Mutating a nanobody against a formylglycine-generating enzyme family protein

The starting design is a 121-residue nanobody modelled against a mostly loop-built surface of its target, a formylglycine-generating enzyme family protein from Cyanobacteriota.

Target sequence: MVQIPAGSFQMGFPEDEPGRSDDEGPQHQVSLPSFFMAQTPITQAQWAAVASWRPVGRDLKAQPAYFKGLNRLVEKVSWQEAQEFCLQLNERFNKRPGQGFSYGLPSEAQWEYACRAGSNTPFHFGATLTPDLANYDGNYTYGDGQKGAYREETTEVAIFPANQWGLHDMHGNVWEWCADHWHDSYNFAPDNHFPWLIPGAPEDHPRLLRGGSWVSLPRNCRSASRSHPRLDVFFLNLVGLRVVCLPHQGCSSNAARKPGG

Starting nanobody: QVQLVESGGGLVQAGGSLRLSCAASGFDFKRYGMGWYRQAPGKQRELVAAIDFLGEPKYADFVKGRFTISRGNAKNTVYLQMNSLSVEDTAVYYCATAVLDLENGRYEDYWGQGTQVTVSS

The two are predicted to dock like this:
Amino acid sequence: MVQIPAGSFQMGFPEDEPGRSDDEGPQHQVSLPSFFMAQTPITQAQWAAVASWRPVGRDLKAQPAYFKGLNRLVEKVSWQEAQEFCLQLNERFNKRPGQGFSYGLPSEAQWEYACRAGSNTPFHFGATLTPDLANYDGNYTYGDGQKGAYREETTEVAIFPANQWGLHDMHGNVWEWCADHWHDSYNFAPDNHFPWLIPGAPEDHPRLLRGGSWVSLPRNCRSASRSHPRLDVFFLNLVGLRVVCLPHQGCSSNAARKPGG
Amino acid sequence: QVQLVESGGGLVQAGGSLRLSCAASGFDFKRYGMGWYRQAPGKQRELVAAIDFLGEPKYADFVKGRFTISRGNAKNTVYLQMNSLSVEDTAVYYCATAVLDLENGRYEDYWGQGTQVTVSS
């Protein structure tokens, strides 16, 4: 895990950013305290380790991913399974003196803030994206970008360059779960770091996805790009997670190591 | 234009079988998941089965191994083989997908018109 600095940023996109969607606006300022974030999506080795622990609310499959590899990012996990993963981390580590971690899925605001790492460009890499920088469908381009490989599978984590804050795979590879409920725009969006929830929403109300996946167009891999599962046909073999450690019981740089590993 | 057209519904006696088909057009079929849903009178629409673009299926709990979803990418068609039908399976069956709209960058839902399945005792 790395420490993400406290700060403020403009969440969403300017209307003139190529490939914008109406659900990425209006732009609004969000202020965030410092938090810790995993440098990579959760690996299949990490998932399997946690899935072997006592469940909190549901059983986890040890090897759910379609593309096998211990150092590959895990995919084919539901939001509820991703939440269980975080609950199991908290159950194991929050019961011990001096290990007061509050693990969770990032809020949408935390995810975009960390992805941008101070940038205001479509990607933390700059104005364009190429397949040597991220895993997406390289038959398509963004801006002046070049066509390239379409790998048709996930990769091992961290084979692409990190952003300025040391985070890998923030563009492409797998969509990443956030804690928030889906909203069709940022109208009335909070200006804080908490997940934006709809009071009384049913359990199956859509949850936020960020980052794009290995099948995505480069425009869907932009820092500002948002999605959610639609119908039961937006399948989870494109979706994984990474975790944050919220400052709750002394979440510090000394506690940034992966639990259970 | 995205179009989904269901066929293969009809009247069948309990214990019988039907095979539903959904012909898809207007999008790159092999890149998208497909689903079958049903709606009985007075009830909410519910998932029956879905299949991802890699051919991996999932099923609602009430299916209990009786139905099989499959896809033919060469024919742009998704199928639902329905065996051991009971009166509780009587409903309008819909195919559905979510397709990325390249103009707005968002996934949009598309539904067929539905095909009636009626199971008599």
């Amino acid at each position: 895990m790395v420490q993400i600095p406290a700060g403020s940023f403009q969440m969403g996109f300017p209307e003139d950013e190529p490939g914008r969607s109406d659900d990425e606006g209006p732009q609004h300022q969000v202020s965030l305290p410092s938090f810790f974030m995993a440098q990579t999506p959760i690996t299949q080795a990490q998932w399997a380790a946690v899935a072997s622990w006592r469940p909190v609310g549901r059983d986890l499959k040890a090897q759910p991913a379609y593309f096998k590899g211990l150092n590959r990012l895990v995919e084919k996990v539901s939001w509820q399974e991703a939440q269980e993963f975080c609950l199991q981390l908290n159950e194991r580590f929050n019961k011990r003196p001096g290990q007061g971690f509050s693990y969770g899925l990032p809020s949408e605001a935390q995810w975009e803030y960390a992805c941008r790492a101070g940038s205001n460009t479509p990607f933390h890499f700059g104005a364009t994206l190429t397949p040597d920088l991220a895993n997406y469908d390289g038959n398509y381009t963004y801006g002046d970008g070049q066509k390239g490989a379409y790998r048709e599978e996930t990769t091992e984590v961290a084979i692409f360059p990190a952003n300025q804050w040391g985070l890998h795979d923030m563009h492409g590879n797998v969509w990443e779960w956030c804690a928030d409920h889906w909203h069709d725009s940022y109208n009335f969006a909070p200006d804080n770091h908490f997940p934006w929830l709809i009071p009384g929403a049913p359990e199956d109300h859509p949850r936020l996805l960020r980052g794009g996946s290995w099948v995505s167009l480069p425009r869907n891999c932009r820092s500002a790009s948002r999605s959610h599962p639609r119908l039961d046909v937006f399948f989870l073999n494109l979706v994984g997670l990474r975790v944050v450690c919220l400052p709750h019981q002394g979440c510090s740089s000394n506690a940034a190591r992966k639990p259970g590993g | 234009q995205v179009q989904l057209v269901e066929s293969g519904g009809g009247l069948v006696q309990a214990g019988g079988s039907l095979r539903l088909s959904c012909a898809a057009s207007g999008f790159d079929f092999k890149r998208y998941g497909m689903g079958w849903y049903r709606q009985a009178p007075g009830k909410q629409r519910e998932l029956v089965a879905a299949i991802d673009f890699l051919g991996e299926p999932k099923y609602a709990d009430f299916v209990k191994g009786r139905f099989t979803i499959s896809r033919g990418n060469a024919k742009n068609t998704v199928y639902l083989q329905m065996n051991s039908l009971s009166v509780e399976d009587t409903a309008v069956y819909y195919c559905a997908t979510a397709v990325l709209d390249l103009e707005n960058g968002r996934y949009e839902d598309y539904w067929g018109q539905g095909t009636q399945v009626t199971v008599s005792s």

Every structure and outcome here comes from prediction rather than measurement. Numbering is sequential along each chain, not by an antibody scheme, and residues belong to the binder unless marked as the target's.

In CDR1, R31 pairs with target D137. In CDR2, F53 lies against target W214, V215 and L238, while E56 and K58 form salt bridges with target K76 and D232. CDR3 stretches from target L217 to target R230, and framework residues Y37, L47 and W111 gather around target L231 and D232. Each round mutates the best design so far, initially this one.

1. Problem: D52 hydrogen-bonds to target N237, while D109 forms a salt bridge with target R230 and touches target L231. Is predicted binding tighter, looser or the same with D52N and D109I? Solution: Far looser, and both are discarded. The model cannot place the nanobody reliably, so there are no new contacts to read. Losing the charge opposite target R230 is a plausible cause, but neither mutation is isolated.

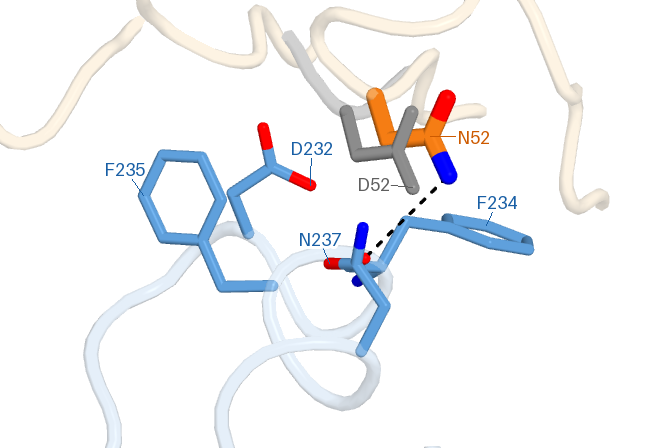
D52N near target D232, F234, F235 and N237, with the old side chain gray, the new one orange and target residues blue. These views use one predicted model apiece and draw its polar contacts as dashes; the discussion ignores those that don't recur across predictions.

2. Problem: E103 in CDR3 only grazes target R219. How would you characterise the predicted outcome of E103V? Solution: Essentially unchanged binding, so E103 stays. Valine grazes the same arginine, which suggests that the glutamate's charge contributes little here.

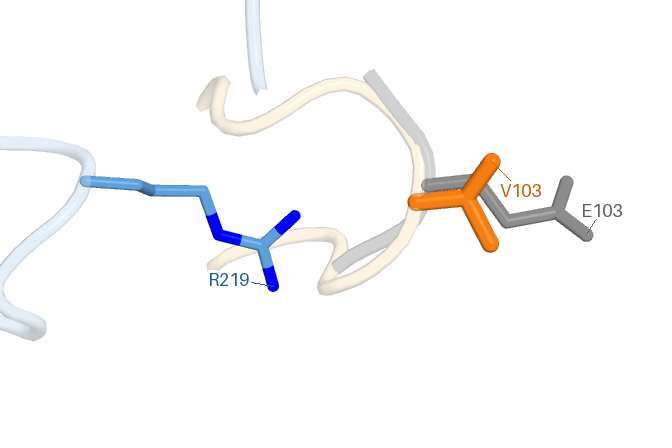
E103V beside target R219.

3. Problem: D52 hydrogen-bonds to target N237, and A98 in CDR3 rests against target R230. What is the computed binding outcome of D52N with A98L? Solution: A large reduction, and neither is kept. Again no dependable binding arrangement emerges. D52N is common to both collapses and so falls under suspicion, though its partners could also be responsible.

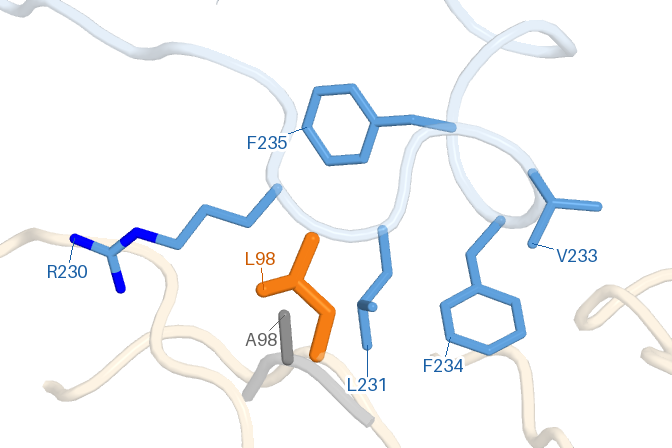
A98L with target R230, L231, V233, F234 and F235.

4. Problem: R31 forms a salt bridge with target D137 and a hydrogen bond to the backbone of target V215. Is R31I predicted to strengthen or weaken binding? Solution: It is predicted to weaken it, so R31 stays. Isoleucine merely brushes target Y150 and V215. A short hydrocarbon side chain can supply neither polar interaction, which probably explains the loss.

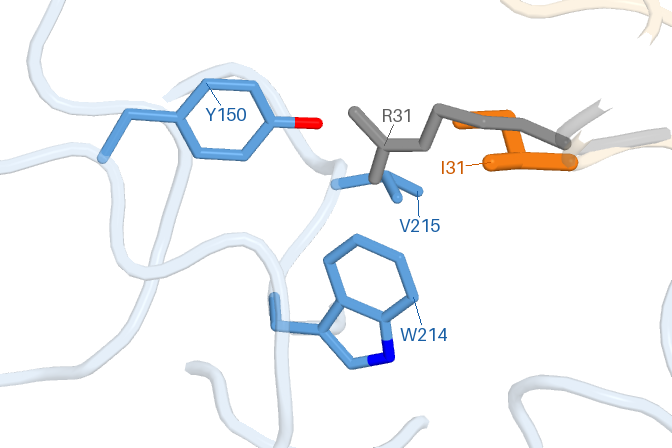
R31I near target Y150, W214 and V215, with the old binder laid onto the new pose.

5. Problem: A98 touches target R230, while N104 in CDR3 skims target R20, S21 and R219. Can you tell whether A98L with N104L damages the interface? Solution: Yes, predicted binding suffers, and both are dropped. L98 meets target F235, and L104 skims only target R219. Despite some new contacts elsewhere, R31 loses its salt bridge and F53 leaves target V215 and L238. The pair seems to shift how the nanobody sits.

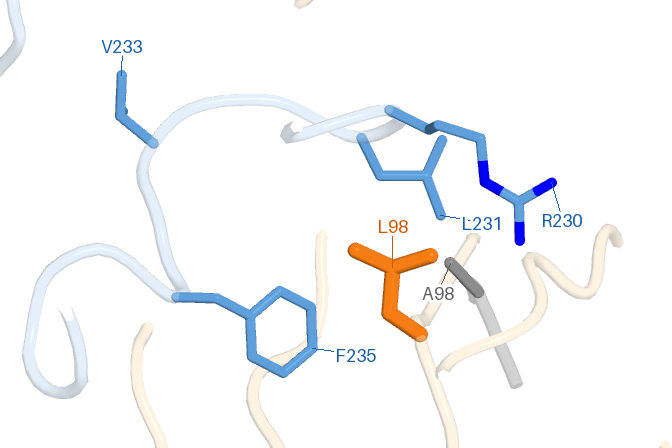
A98L among target R230, L231, V233 and F235.

6. Problem: Y32 in CDR1 has no stable target contact. Y107 in CDR3 lies against target R230 and F234, and its backbone hydrogen-bonds to that arginine. What would you anticipate from Y32L with Y107N? Solution: A predicted decline, so neither is kept. N107 preserves the backbone bond but loses the packing. The missing aromatic ring may be the cause, although Y32L could act indirectly through loop shape.

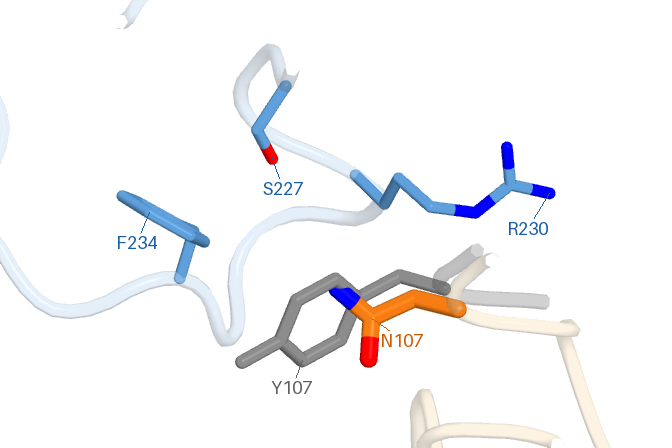
Y107N with target S227, R230 and F234.

7. Problem: F53 covers target W214, V215 and L238, and A98 touches target R230. What is your verdict on F53I with A98L: tighter, looser or the same? Solution: About the same in the model, so the starting design stands. I53 retains target W214 and V215, and L98 reaches target F234 as well as R230. E108 now pairs with that arginine, while Y107 stops packing against it. The mutations could each be neutral or could cancel out.

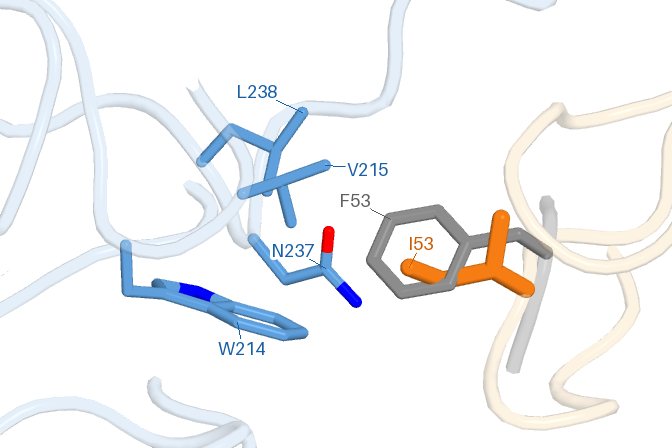
F53I beside target W214, V215, N237 and L238.

8. Problem: A98 and Y107 both contact target R230, and Y107 also meets target F234. How would you characterise A98L with Y107N? Solution: Impaired predicted binding, and both are discarded. L98 stays against target R230, but N107 lacks the backbone hydrogen bond and only brushes target S227 and R230. Both variants carrying Y107N decline, which hints that the tyrosine is useful without isolating its effect.

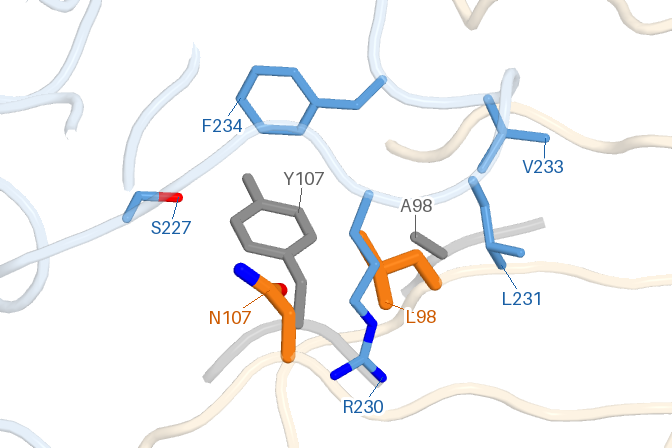
Y107N and A98L with target S227, R230, L231, V233 and F234.

9. Problem: R31 makes polar contacts with target D137 and V215, whereas P57 in CDR2 has no lasting target contact. What is the outcome of R31Y with P57L? Solution: A reduction in predicted binding, so neither carries forward. Y31 settles against target Y150, and L57 finds no partner. As in round 4, losing the arginine's polar contacts is a likely cause, though replacing the proline may contribute.

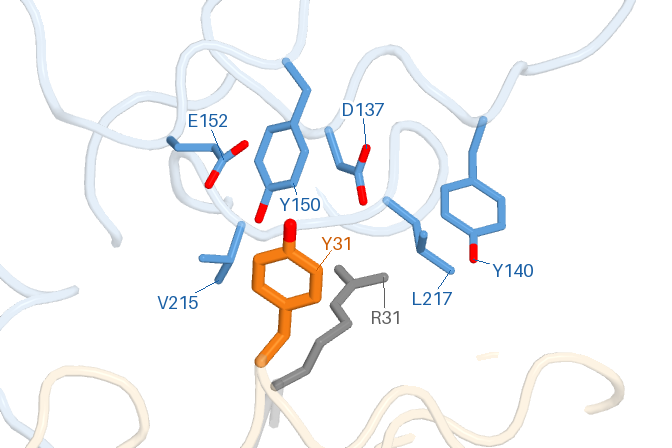
R31Y near target D137, Y140, Y150, E152, V215 and L217.

10. Problem: D52 hydrogen-bonds to target N237, and E103 grazes target R219. Is D52E with E103D predicted to strengthen or weaken binding? Solution: Neither; predicted binding stays about the same, and the pair is left behind. E52 trades the hydrogen bond for packing against target F235, perhaps an even exchange, while D103 remains marginal.

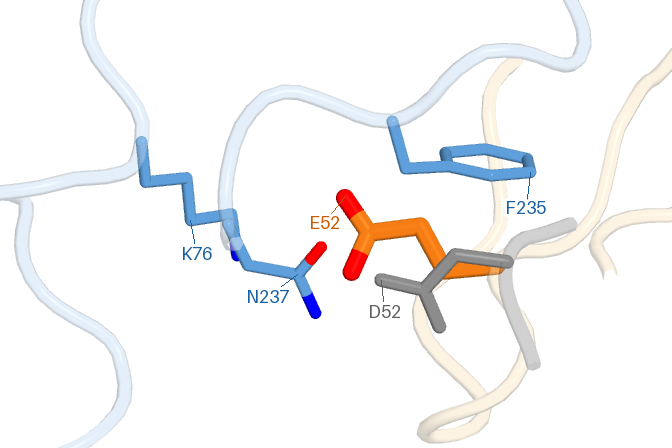
D52E with target K76, F235 and N237.

11. Problem: D52E alone lengthens the side chain that bonds to target N237. Does it damage the interface? Solution: No, predicted binding holds about level, and D52 stays. E52 makes only glancing contact with target L236 and N237, while L54 gains target W214. The original hydrogen bond appears dispensable.

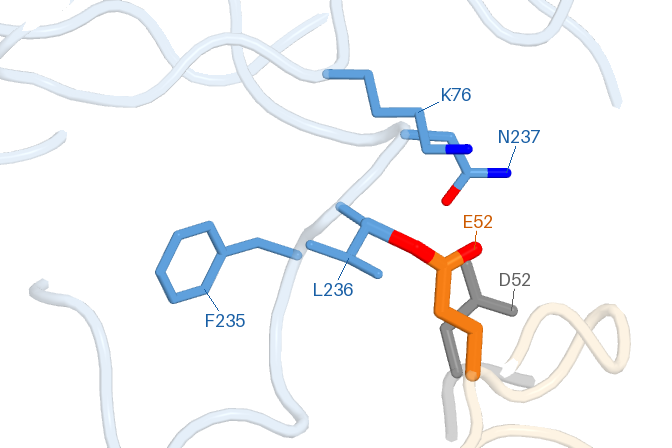
D52E beside target K76, F235, L236 and N237.

12. Problem: D109 lies against target R230 and L231, pairing with the arginine's charge. If you try D109P, what do you anticipate? Solution: A decline in computed binding, so D109 stays. Proline still touches target R230, but A98 and Y107 no longer pack against it. E108 takes over the salt bridge, apparently without making up for the lost aspartate or for proline's constraint on the backbone.

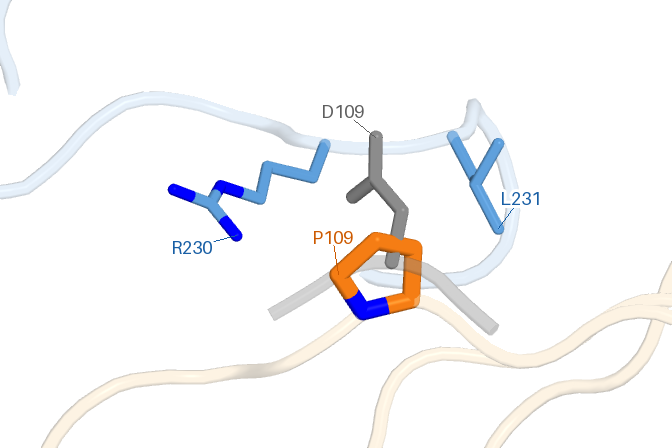
D109P with target R230 and L231.

13. Problem: F53 rests on the hydrophobic patch of target W214, V215 and L238. Is binding tighter, looser or the same with F53I alone? Solution: Tighter by prediction, and this becomes the best design so far. I53 keeps target W214 and V215, L54 gains target W214, and L102 leaves target L217. The smaller branched side chain may let CDR2 fit more closely. This also suggests that A98L cancels the benefit in round 7.

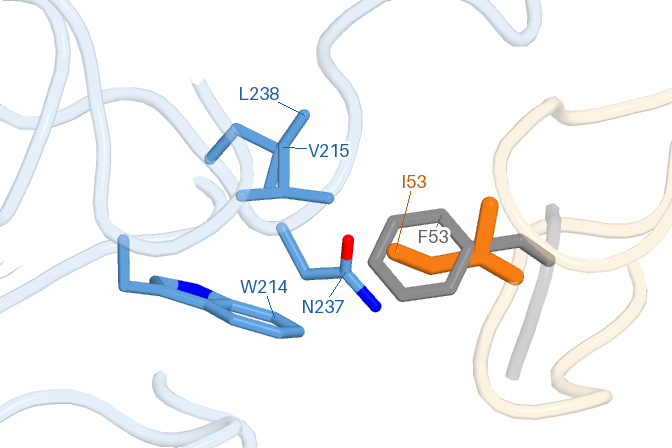
F53I with target W214, V215, N237 and L238.

14. Problem: In the design carrying I53, D52 hydrogen-bonds to target N237, and N104 skims target R20, S21, D22 and R219. How would you characterise D52S with N104L? Solution: Improved predicted binding, and both join F53I in the best design so far. S52 sits against target F235, while L104 remains peripheral. Y37 shifts its packing from target L231 to D232, and R106 loses a salt bridge with target D23. A small serine may ease the fit against the target's phenylalanine, but the credit cannot be divided between the mutations.

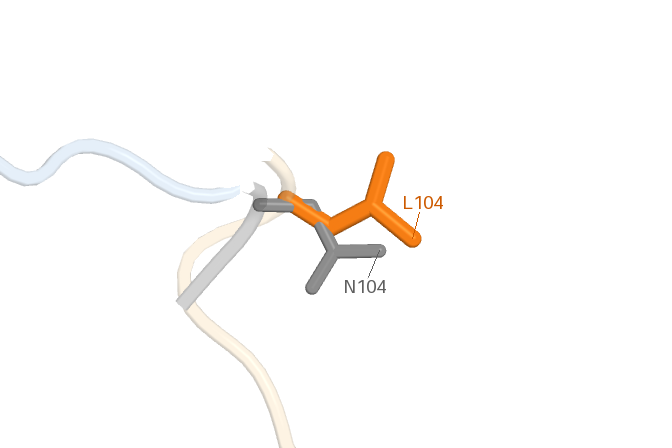
N104L, with no target residue close enough to be drawn.

15. Problem: R31 now touches target Y140 as well as D137 and V215, and the backbone of L102 in CDR3 hydrogen-bonds to target R219. What is the outcome of R31V with L102I? Solution: A large reduction in predicted binding, and both are rejected. I102 preserves the backbone bond, but V31 scarcely reaches target Y150. A50 also loses target F235, and I53 loses target V215. Given round 4, removal of the arginine is the likelier cause, though L102I may add to it.

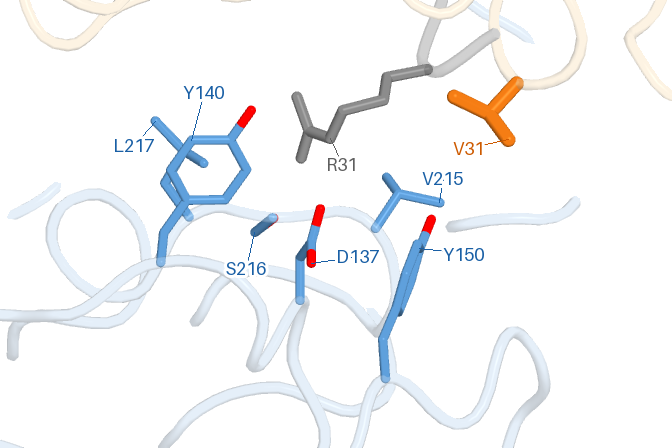
R31V near target D137, Y140, Y150, V215, S216 and L217.

16. Problem: A98 touches target R230, while D109 pairs with that arginine and contacts target L231. Is A98L with D109A predicted to strengthen or weaken binding? Solution: It is predicted to weaken it, so neither is kept. L98 spreads over target R230, L231, V233 and F234, while A109 loses the salt bridge and only brushes target L231. Lost charge, added bulk or both could be responsible.

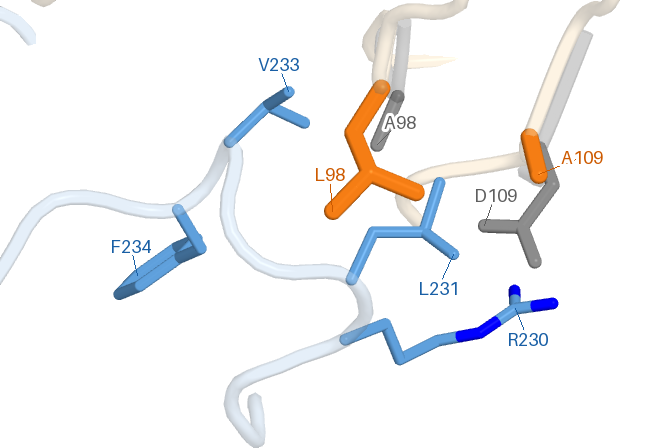
A98L and D109A with target R230, L231, V233 and F234.

17. Problem: The methyl group of A98 sits against target R230. Does A98L on its own damage the interface? Solution: Yes, modelled binding suffers, and A98 stays. Leucine again contacts target R230, L231, V233 and F234, while Y37 moves its packing from target D232 back to L231. The wider contact does not explain the decline; perhaps the extra bulk disturbs how neighbouring residues sit.

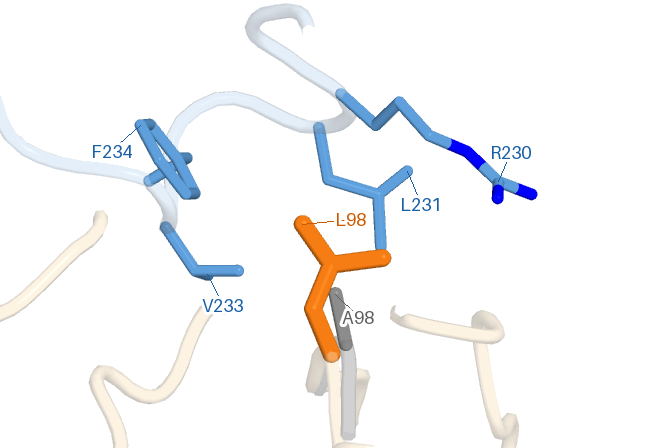
A98L beside target R230, L231, V233 and F234.

The best design overall comes from round 14 and carries D52S, F53I and N104L. Its predicted binding is far better than the starting design's, with moderate confidence in the modelled interface.

Final nanobody: QVQLVESGGGLVQAGGSLRLSCAASGFDFKRYGMGWYRQAPGKQRELVAAISILGEPKYADFVKGRFTISRGNAKNTVYLQMNSLSVEDTAVYYCATAVLDLELGRYEDYWGQGTQVTVSS

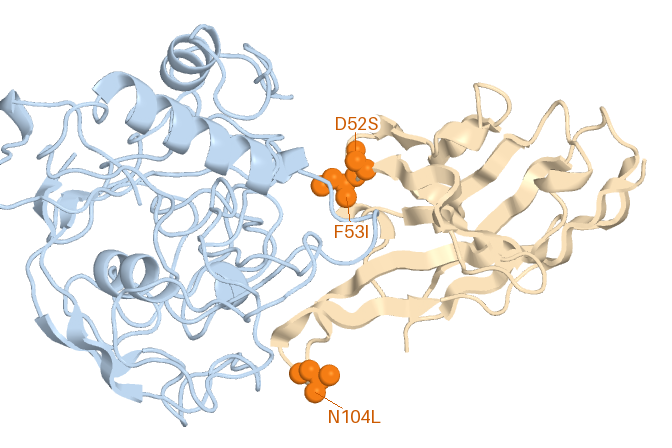
The whole final complex, with the target pale blue, the binder pale orange and the side chains that differ from the start as orange spheres.

The predictions favor a binder that keeps two charge pairs: arginine at 31 facing target D137, and aspartate at 109 facing target R230. At 53 they prefer isoleucine to phenylalanine against target W214 and V215. Serine at 52, beside target F235, and leucine at 104 are favored as a pair, while position 103 tolerates both replacements tried.

The modelled interface also rests on Y37, L47, K58 and W111 around target L231 and D232, on L54 and E56 near target Y66, and on L100 against target L217, although no round tests these positions.

The predictions argue against hydrophobic or aromatic replacements for R31, proline at 109 and, less certainly, asparagine at 52 or 107, each seen only alongside other mutations. They also favor keeping the small alanine at 98, where leucine touches more of the target yet lowers predicted binding.